A leucine just past the end of a helix, ringed by the binder's hydrophobic side chains, was the landmark of this site on ribosome-binding factor A from Planctomycetia. Every structure and verdict I describe came from computation, and none from measurement.

Here is the target: MSSRRVLKAAQAIREVVGMAILADLKDPRIENATITKVEVAPDMRQAKVSVSVMGDDAKQRLCVSGLQSAAGYLQSKIAKRIDTRYTPRLKFELDMGVKKSIELAKVLDEVLPPEDLPPTESLDARAEDTELEELTDQEEE

And here is the starting minibinder, 89 residues long: SEAEAIARELARRLLKIATPEEAVTGVRNFARNAPHRITPEIAQHLFDLLIAAAPEEQREDLQSQANFGIRQLKFLRPRWRREHGLANQ

Structure prediction before any mutation:
Amino acid sequence: MSSRRVLKAAQAIREVVGMAILADLKDPRIENATITKVEVAPDMRQAKVSVSVMGDDAKQRLCVSGLQSAAGYLQSKIAKRIDTRYTPRLKFELDMGVKKSIELAKVLDEVLPPEDLPPTESLDARAEDTELEELTDQEEE
Amino acid sequence: SEAEAIARELARRLLKIATPEEAVTGVRNFARNAPHRITPEIAQHLFDLLIAAAPEEQREDLQSQANFGIRQLKFLRPRWRREHGLANQ
């Protein structure tokens, strides 16, 4: 069945790419990346690999670029793991939900109890507050 | 329970800014990156609420993702605590 082949290919791609990110790829652009989804086309010619990357927009683009530069290497390793006529060509894309994940993480941090939060988190969490130097000495005792 | 109350507040807040699918993904990412911050009990209640809010056609897939997320959290959370001082302090 084509869906069984597609499923097995997606699993192999996730394993090969995931391990390579951990151990094999030396490109410094590839950092803090997690594979969130692998979609293999039914004809087995293409696979879209969605990646969550921690960092700003520049870091995210650099990571995807690094992964895409390694696509040929990764495809050769995948070819050894799957029993198909064609190896899917990899297209790496940012998971667009990553920006939402940062917003969602803030909500989670705000509501979840601070069970294991180190004592030193407090002032760094307020670093986004700029100084309130506009205000004069209105304080009275 | 306290875990259920926290999960309800989280679901309400998260669904204001994300679809159920986006929220499930966000919770999975949060739990992977900070497994010490959320217990499996809270996460399970939260996933249940988010999935219940999802279109019916998405629920089976989201349940599968949630189940994997819970297993991963149960594996990562004790490991994180050992490595980051709760067992080493």

That leucine was the target's L112, and the binder's L10, F30, I38 and I42 gathered around it. The binder's first helix lay along target L104, L108 and V111, while its second reached target S101 and A105. Each round altered the best design so far, which I call the template, and changes carried forward only when they improved on it.

Round one made N29I in the binder's second helix, where the asparagine had hydrogen-bonded to target S101. Relative to the start, this made a far better predicted binder. The isoleucine rested against T34 on a target strand. Elsewhere, binder N33 met target M54, binder E60 paired with target R4, and binder R28 approached the like-charged target R14. Threonine offers a methyl group as well as a hydroxyl, and isoleucine's shape probably suited that partly nonpolar surface. N29I entered the template.

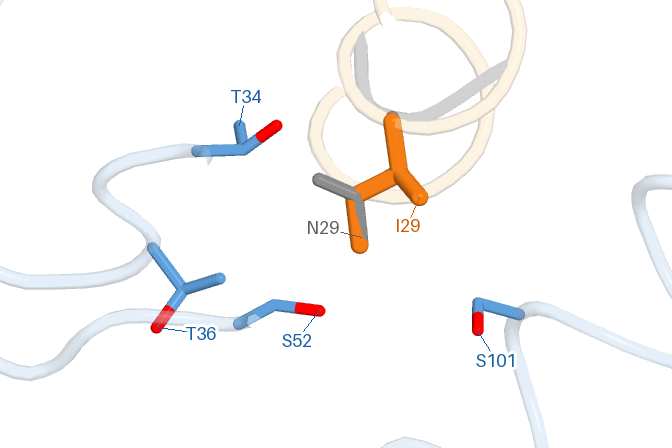
N29I is shown near target T34, T36, S52 and S101, with the old binder laid onto the new pose, the old side chain gray, the new one orange and target residues blue. The close-ups each come from a single predicted structure, whose polar contacts are dashed; the text goes by what most predictions agree on, which may be fewer bonds.

Round two tried H36E in a binder loop, where the histidine had touched and hydrogen-bonded to target E115. The variant was predicted to perform like the template. The glutamate stayed against E115, now without the hydrogen bond and with a matching charge, and the pose shifted. Perhaps that movement absorbed the repulsion.

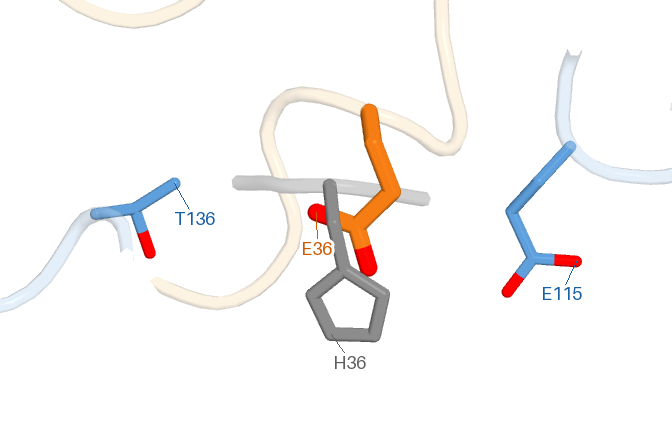
H36E is shown with target E115 and T136.

Round three made I29S, replacing the isoleucine that rested on target T34. Bearing serine, the binder was expected to bind far less strongly. Serine only grazed target T34 and S52, and the binder's fourth helix lost contacts with target R4, L7 and M19. A small polar side chain apparently could not keep the binder seated on the strands.

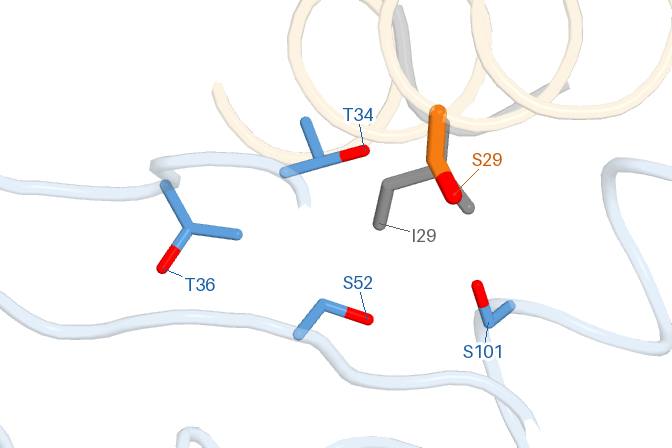
I29S appears with target T34, T36, S52 and S101.

Round four combined T25V and R32N in the second helix. The threonine had lain against target T36; the arginine had touched target L22 and N32 and hydrogen-bonded to the backbone of A33. Against the template, the predicted outcome was a gain. Valine kept the T36 contact, and the binder's new asparagine hydrogen-bonded to target T34. Either greasier packing or a short polar partner for T34 could have helped, and neither was tested alone. Both joined the template.

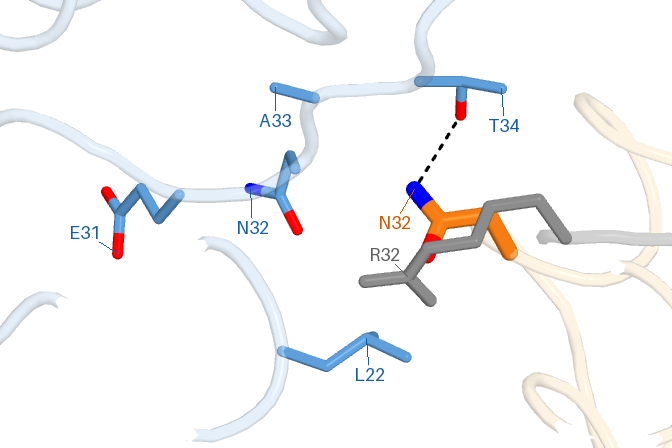
The binder's R32N is shown with target L22, N32, A33 and T34.

Round five made F30Y in the second helix, where the ring lay across target A105, L108, D109 and L112. With tyrosine, predicted binding held steady. The ring kept those neighbours and added a hydrogen bond to D109, while binder V27 lost touch with target L108. The two effects may have cancelled.

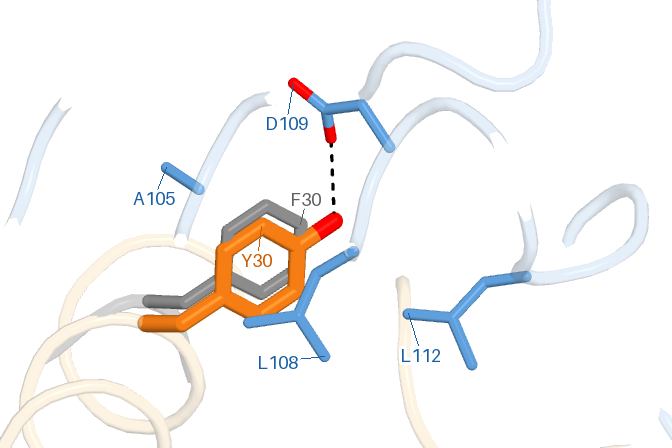
F30Y appears among target A105, L108, D109 and L112.

Round six paired I29N with P35A. The isoleucine by now touched target T34, T36 and S52, whereas the loop proline had no lasting partner. Relative to the template, the pair made a far poorer binder in the model. Asparagine hydrogen-bonded to target T34 and S101 but gave up T36 and S52, and alanine stayed unengaged. Given round one, I suspect position 29, where hydrogen bonds seemed a poor substitute for packing.

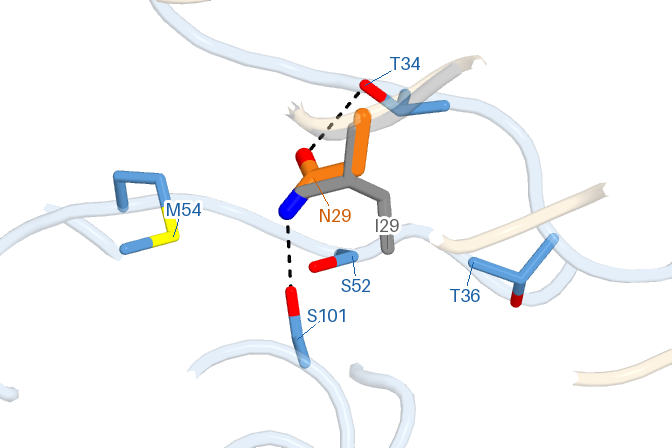
I29N is shown with target T34, T36, S52, M54 and S101.

Round seven brought V25L and R28M to the second helix. Valine had touched target T36, and arginine, despite sitting near target R14, had hydrogen-bonded to the backbone of target I35. This design was predicted to fall far short of the template. Leucine still reached T36, but methionine lost the backbone bond and merely brushed T34. Binder E22 gained a salt bridge to target K100, while binder I29 and D61 lost target S52 and R14, respectively. The missing bond, leucine's bulk, or both may have unsettled the fit.

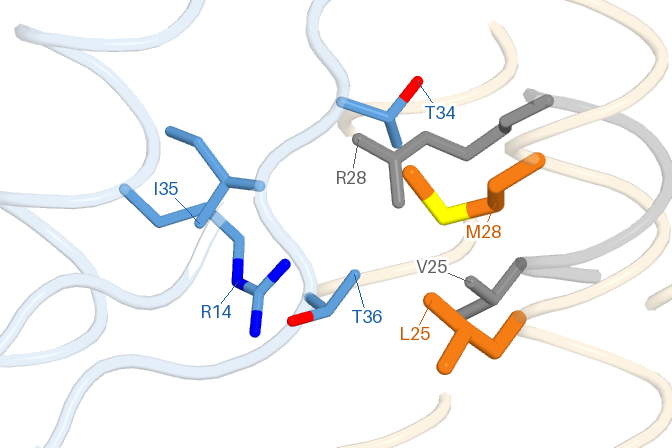
R28M and V25L appear with target R14, T34, I35 and T36.

Round eight made R13L in the first helix and D61L in the fourth. The arginine had lain on target V107 and paired with E110; the aspartate had paired with target R14. Carrying both leucines, the binder was expected to bind less strongly. Binder L13 kept the V107 contact and L61 hardly reached R14. Both salt bridges were gone, which probably explained the cost, though I cannot apportion it.

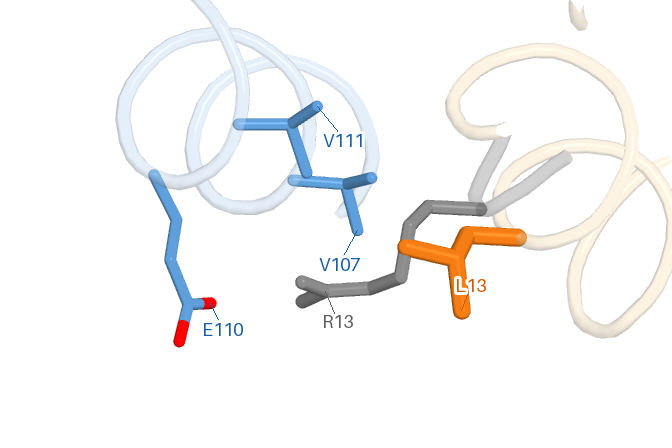
R13L is shown with target V107, E110 and V111.

Round nine tried E41N in the third helix, at a position with no persistent target contact. The computed outcome, set against the template, was a wash. Asparagine found no partner either, although binder D61 picked up target L7. The position presumably lay outside the working interface.

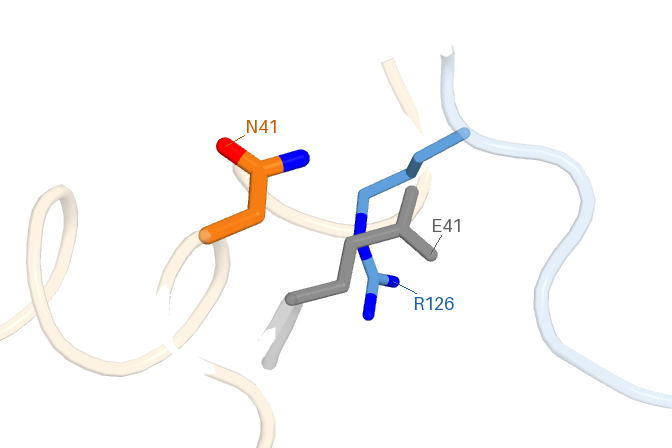
E41N appears with target R126.

Round ten combined N32E and E60R. The binder's asparagine had hydrogen-bonded to target T34, and its fourth-helix glutamate had formed salt bridges with target R4 and K8. With these changes, predicted binding weakened sharply. The new glutamate kept the T34 bond, but the arginine held on to nothing. Reversing a charge opposite a basic patch was the likelier culprit, although N32E may have contributed.

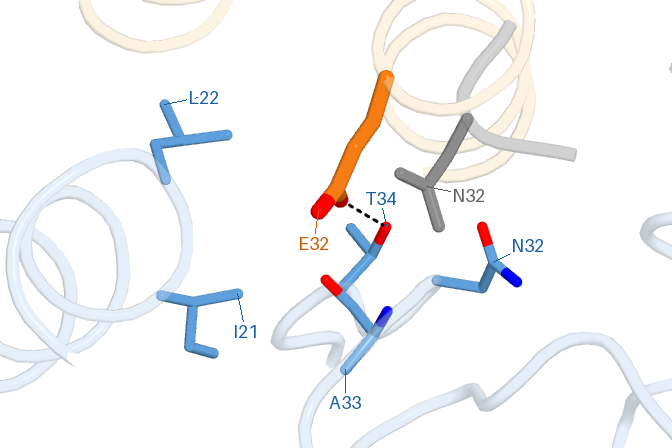
The binder's N32E is shown with target I21, L22, N32, A33 and T34.

Round eleven made R28I alone, replacing the arginine that bonded to the backbone of target I35. That made a poorer predicted binder than the template. Isoleucine only skimmed target T34, while binder R13 gained target V111. Like methionine earlier, it could not supply the hydrogen bond, which was apparently worth more than relief from the nearby positive charge of target R14.

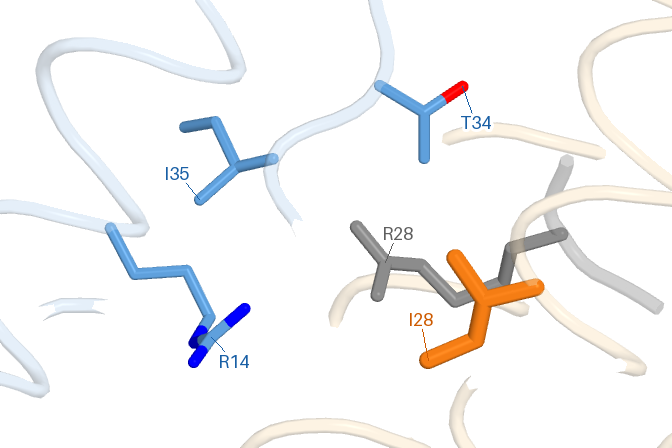
R28I appears with target R14, T34 and I35.

Round twelve tried I6V in the first helix, where isoleucine leaned on target P113. In the model, the variant matched the template. Valine still reached the proline; binder L14 gained target L108, and binder F75 lost target A23. This edge of the site seemed tolerant of a slightly smaller hydrophobe.

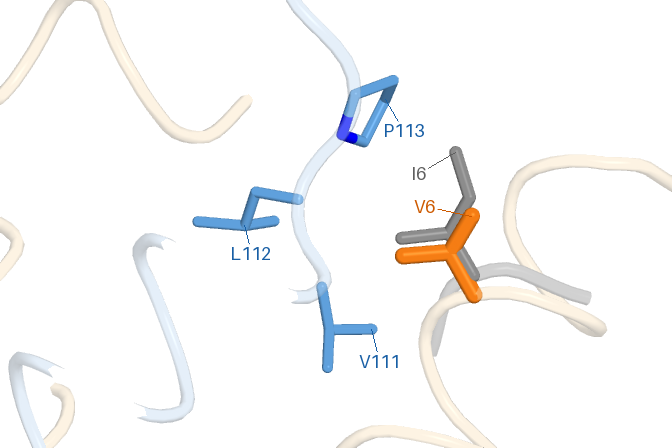
I6V is shown with target V111, L112 and P113.

Round thirteen made D61Y, replacing the aspartate paired with target R14. Bearing tyrosine, the binder was predicted to bind less strongly. The ring made only glancing contact with target R14, T36 and K37. With no second change involved, this suggested that the salt bridge mattered and that loosely placed bulk could not replace it.

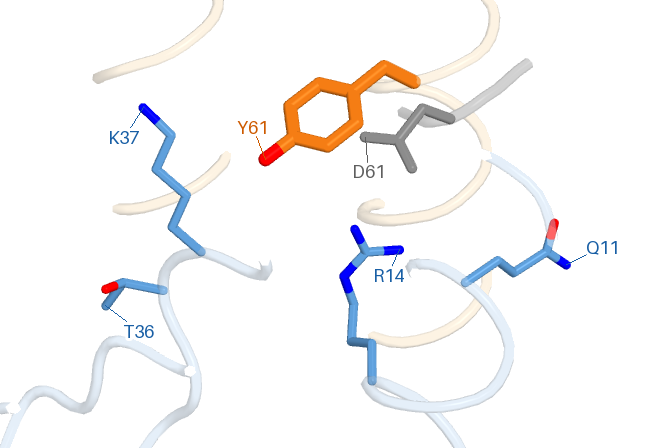
D61Y appears with target Q11, R14, T36 and K37.

Round fourteen combined E60L and D61Q, at the acids that had paired with target R4 and K8 and with R14, respectively. Compared with the template, the predicted result was a loss. Neither neutral replacement kept a stable contact. This basic target helix evidently favored negative charge opposite it.

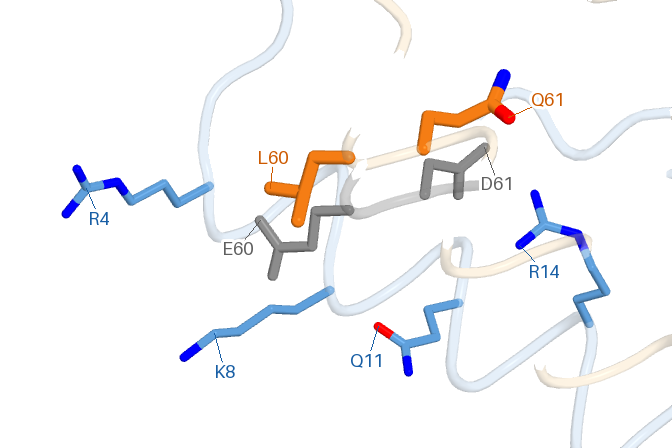
E60L and D61Q are shown with target R4, K8, Q11 and R14.

Round fifteen made R77H and R81E, late in the fourth helix, where both arginines just brushed target L117. With the pair, modelled binding stayed level. Neither new residue engaged the target, and binder D61 gained target L7. The arginines had formed salt bridges in the starting design, but in this template they probably had little left to lose.

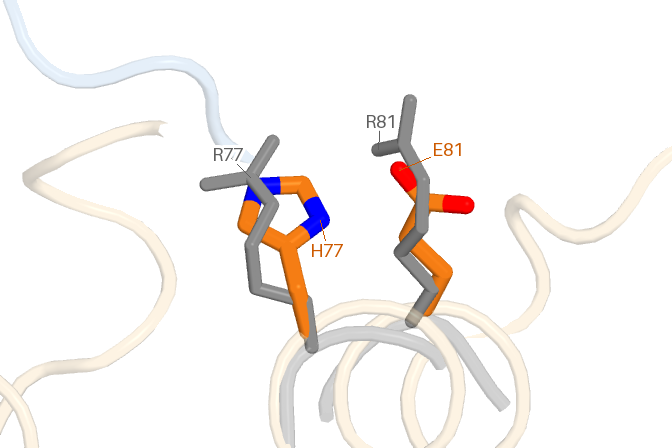
R81E and R77H appear with the old binder laid onto the new pose and no target residue near enough to draw.

Round sixteen joined R13I to V27S. The arginine had contacted target V107 and E110, and the second-helix valine had sat against target L108. Together they made a far poorer predicted binder than the template. Isoleucine settled on target V111 without a salt bridge, and serine scarcely reached L108. Binder L14 and R37 gained contacts, but binder E9, L10 and I17 lost some along the target helix. Losing a charge pair while putting a hydroxyl into a hydrophobic seam plausibly compounded the damage.

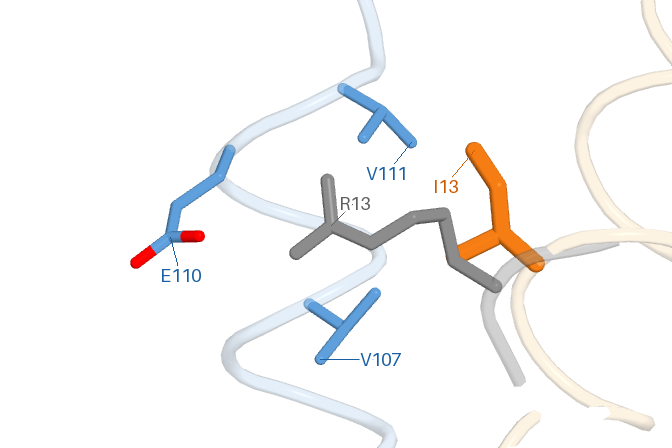
R13I is shown with target V107, E110 and V111.

Round seventeen combined F30Y with F68A. Binder F30 had covered target A105, L108, D109 and L112, and F68, in the fourth helix, had pressed on target G18 and M19. This design was predicted to outperform the template. Tyrosine again added its bond to D109, and binder V27 again lost L108. Alanine just grazed target E15, and binder R13 gained target V111. Because F30Y alone had been neutral on the same template, the gain pointed to F68A, by itself or together with the tyrosine. Removing the ring may have eased crowding, but the contacts did not show why it helped. Both changes entered the template.

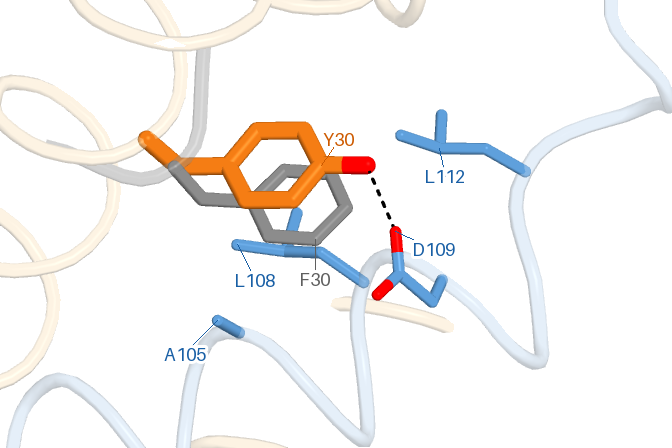
F30Y is shown with target A105, L108, D109 and L112.

Round eighteen tried I29L, at the isoleucine spanning target T34, T36 and S52. Bearing leucine, the binder was expected to bind far less strongly. Leucine kept the threonines but missed S52, and binder R13 lost target V111. Those modest differences hardly explained so large a drop. Since the two side chains are isomers, I infer that the position of the branch mattered, beyond hydrophobicity alone.

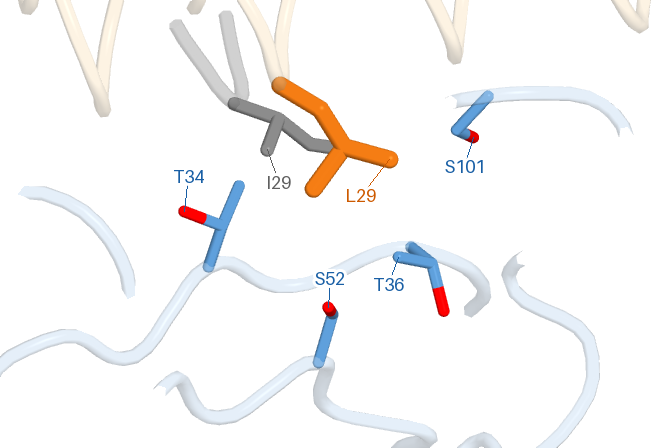
I29L appears with target T34, T36, S52 and S101.

Round nineteen paired R13E with D61L. The arginine had lain across target V107 and V111 and bridged to E110, and the aspartate had bridged to target R14. The computed outcome against the template was a loss. Both salt bridges vanished, both new side chains made only faint contact, and binder L10 lost target V107. Glutamate was presumably unwelcome beside the acidic E110, while leucine again offered R14 no countercharge.

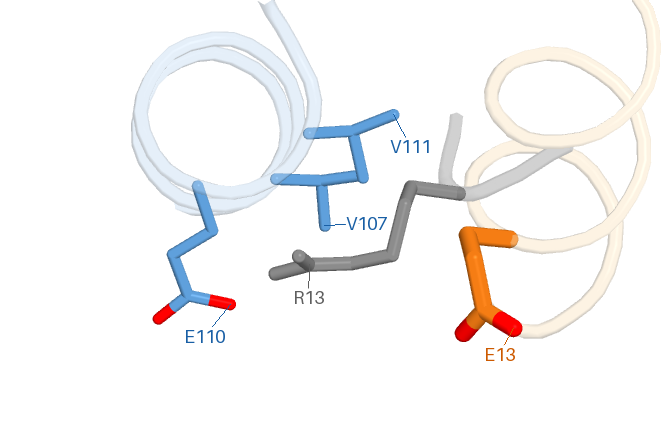
R13E is shown with target V107, E110 and V111.

The best design overall was therefore that of round seventeen, carrying T25V, N29I, F30Y, R32N and F68A. Its predicted binding was far better than the start's, and its interface was modelled with confidence.

Here is its sequence: SEAEAIARELARRLLKIATPEEAVVGVRIYANNAPHRITPEIAQHLFDLLIAAAPEEQREDLQSQANAGIRQLKFLRPRWRREHGLANQ

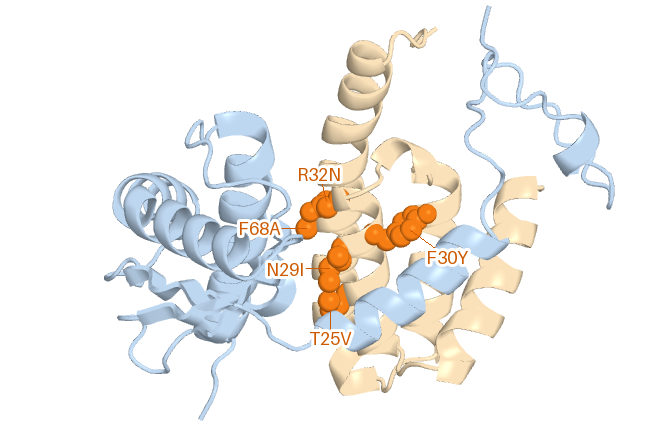
The whole final complex is shown with the target pale blue, the binder pale orange and the side chains that differ from the start as orange spheres.

So what did this target want? Above all, the predictions favored isoleucine at binder position 29, fitted against target T34, T36 and S52; designs with serine, asparagine or even leucine there fared far worse. Beside it they favored an arginine at 28, bonded to the strand's backbone, and, as a pair, valine at 25 and asparagine at 32.

Along the target stretch from L104 to L112, the favored design kept a hydrophobic face, with binder L10, L14, I17, I38, I42 and either aromatic ring at 30, edged by R13 opposite target E110. Facing target R4, K8 and R14, the predictions favored acids at binder 60 and 61, and farther along they preferred alanine to phenylalanine at 68, at least alongside Y30.

Binder positions 6, 36, 41, 77 and 81 tolerated what was tried. The things to avoid, by these predictions, were reshaping position 29, giving up the backbone bond at 28, and trading the salt bridges at 13, 60 and 61 for hydrophobic bulk or reversed charge.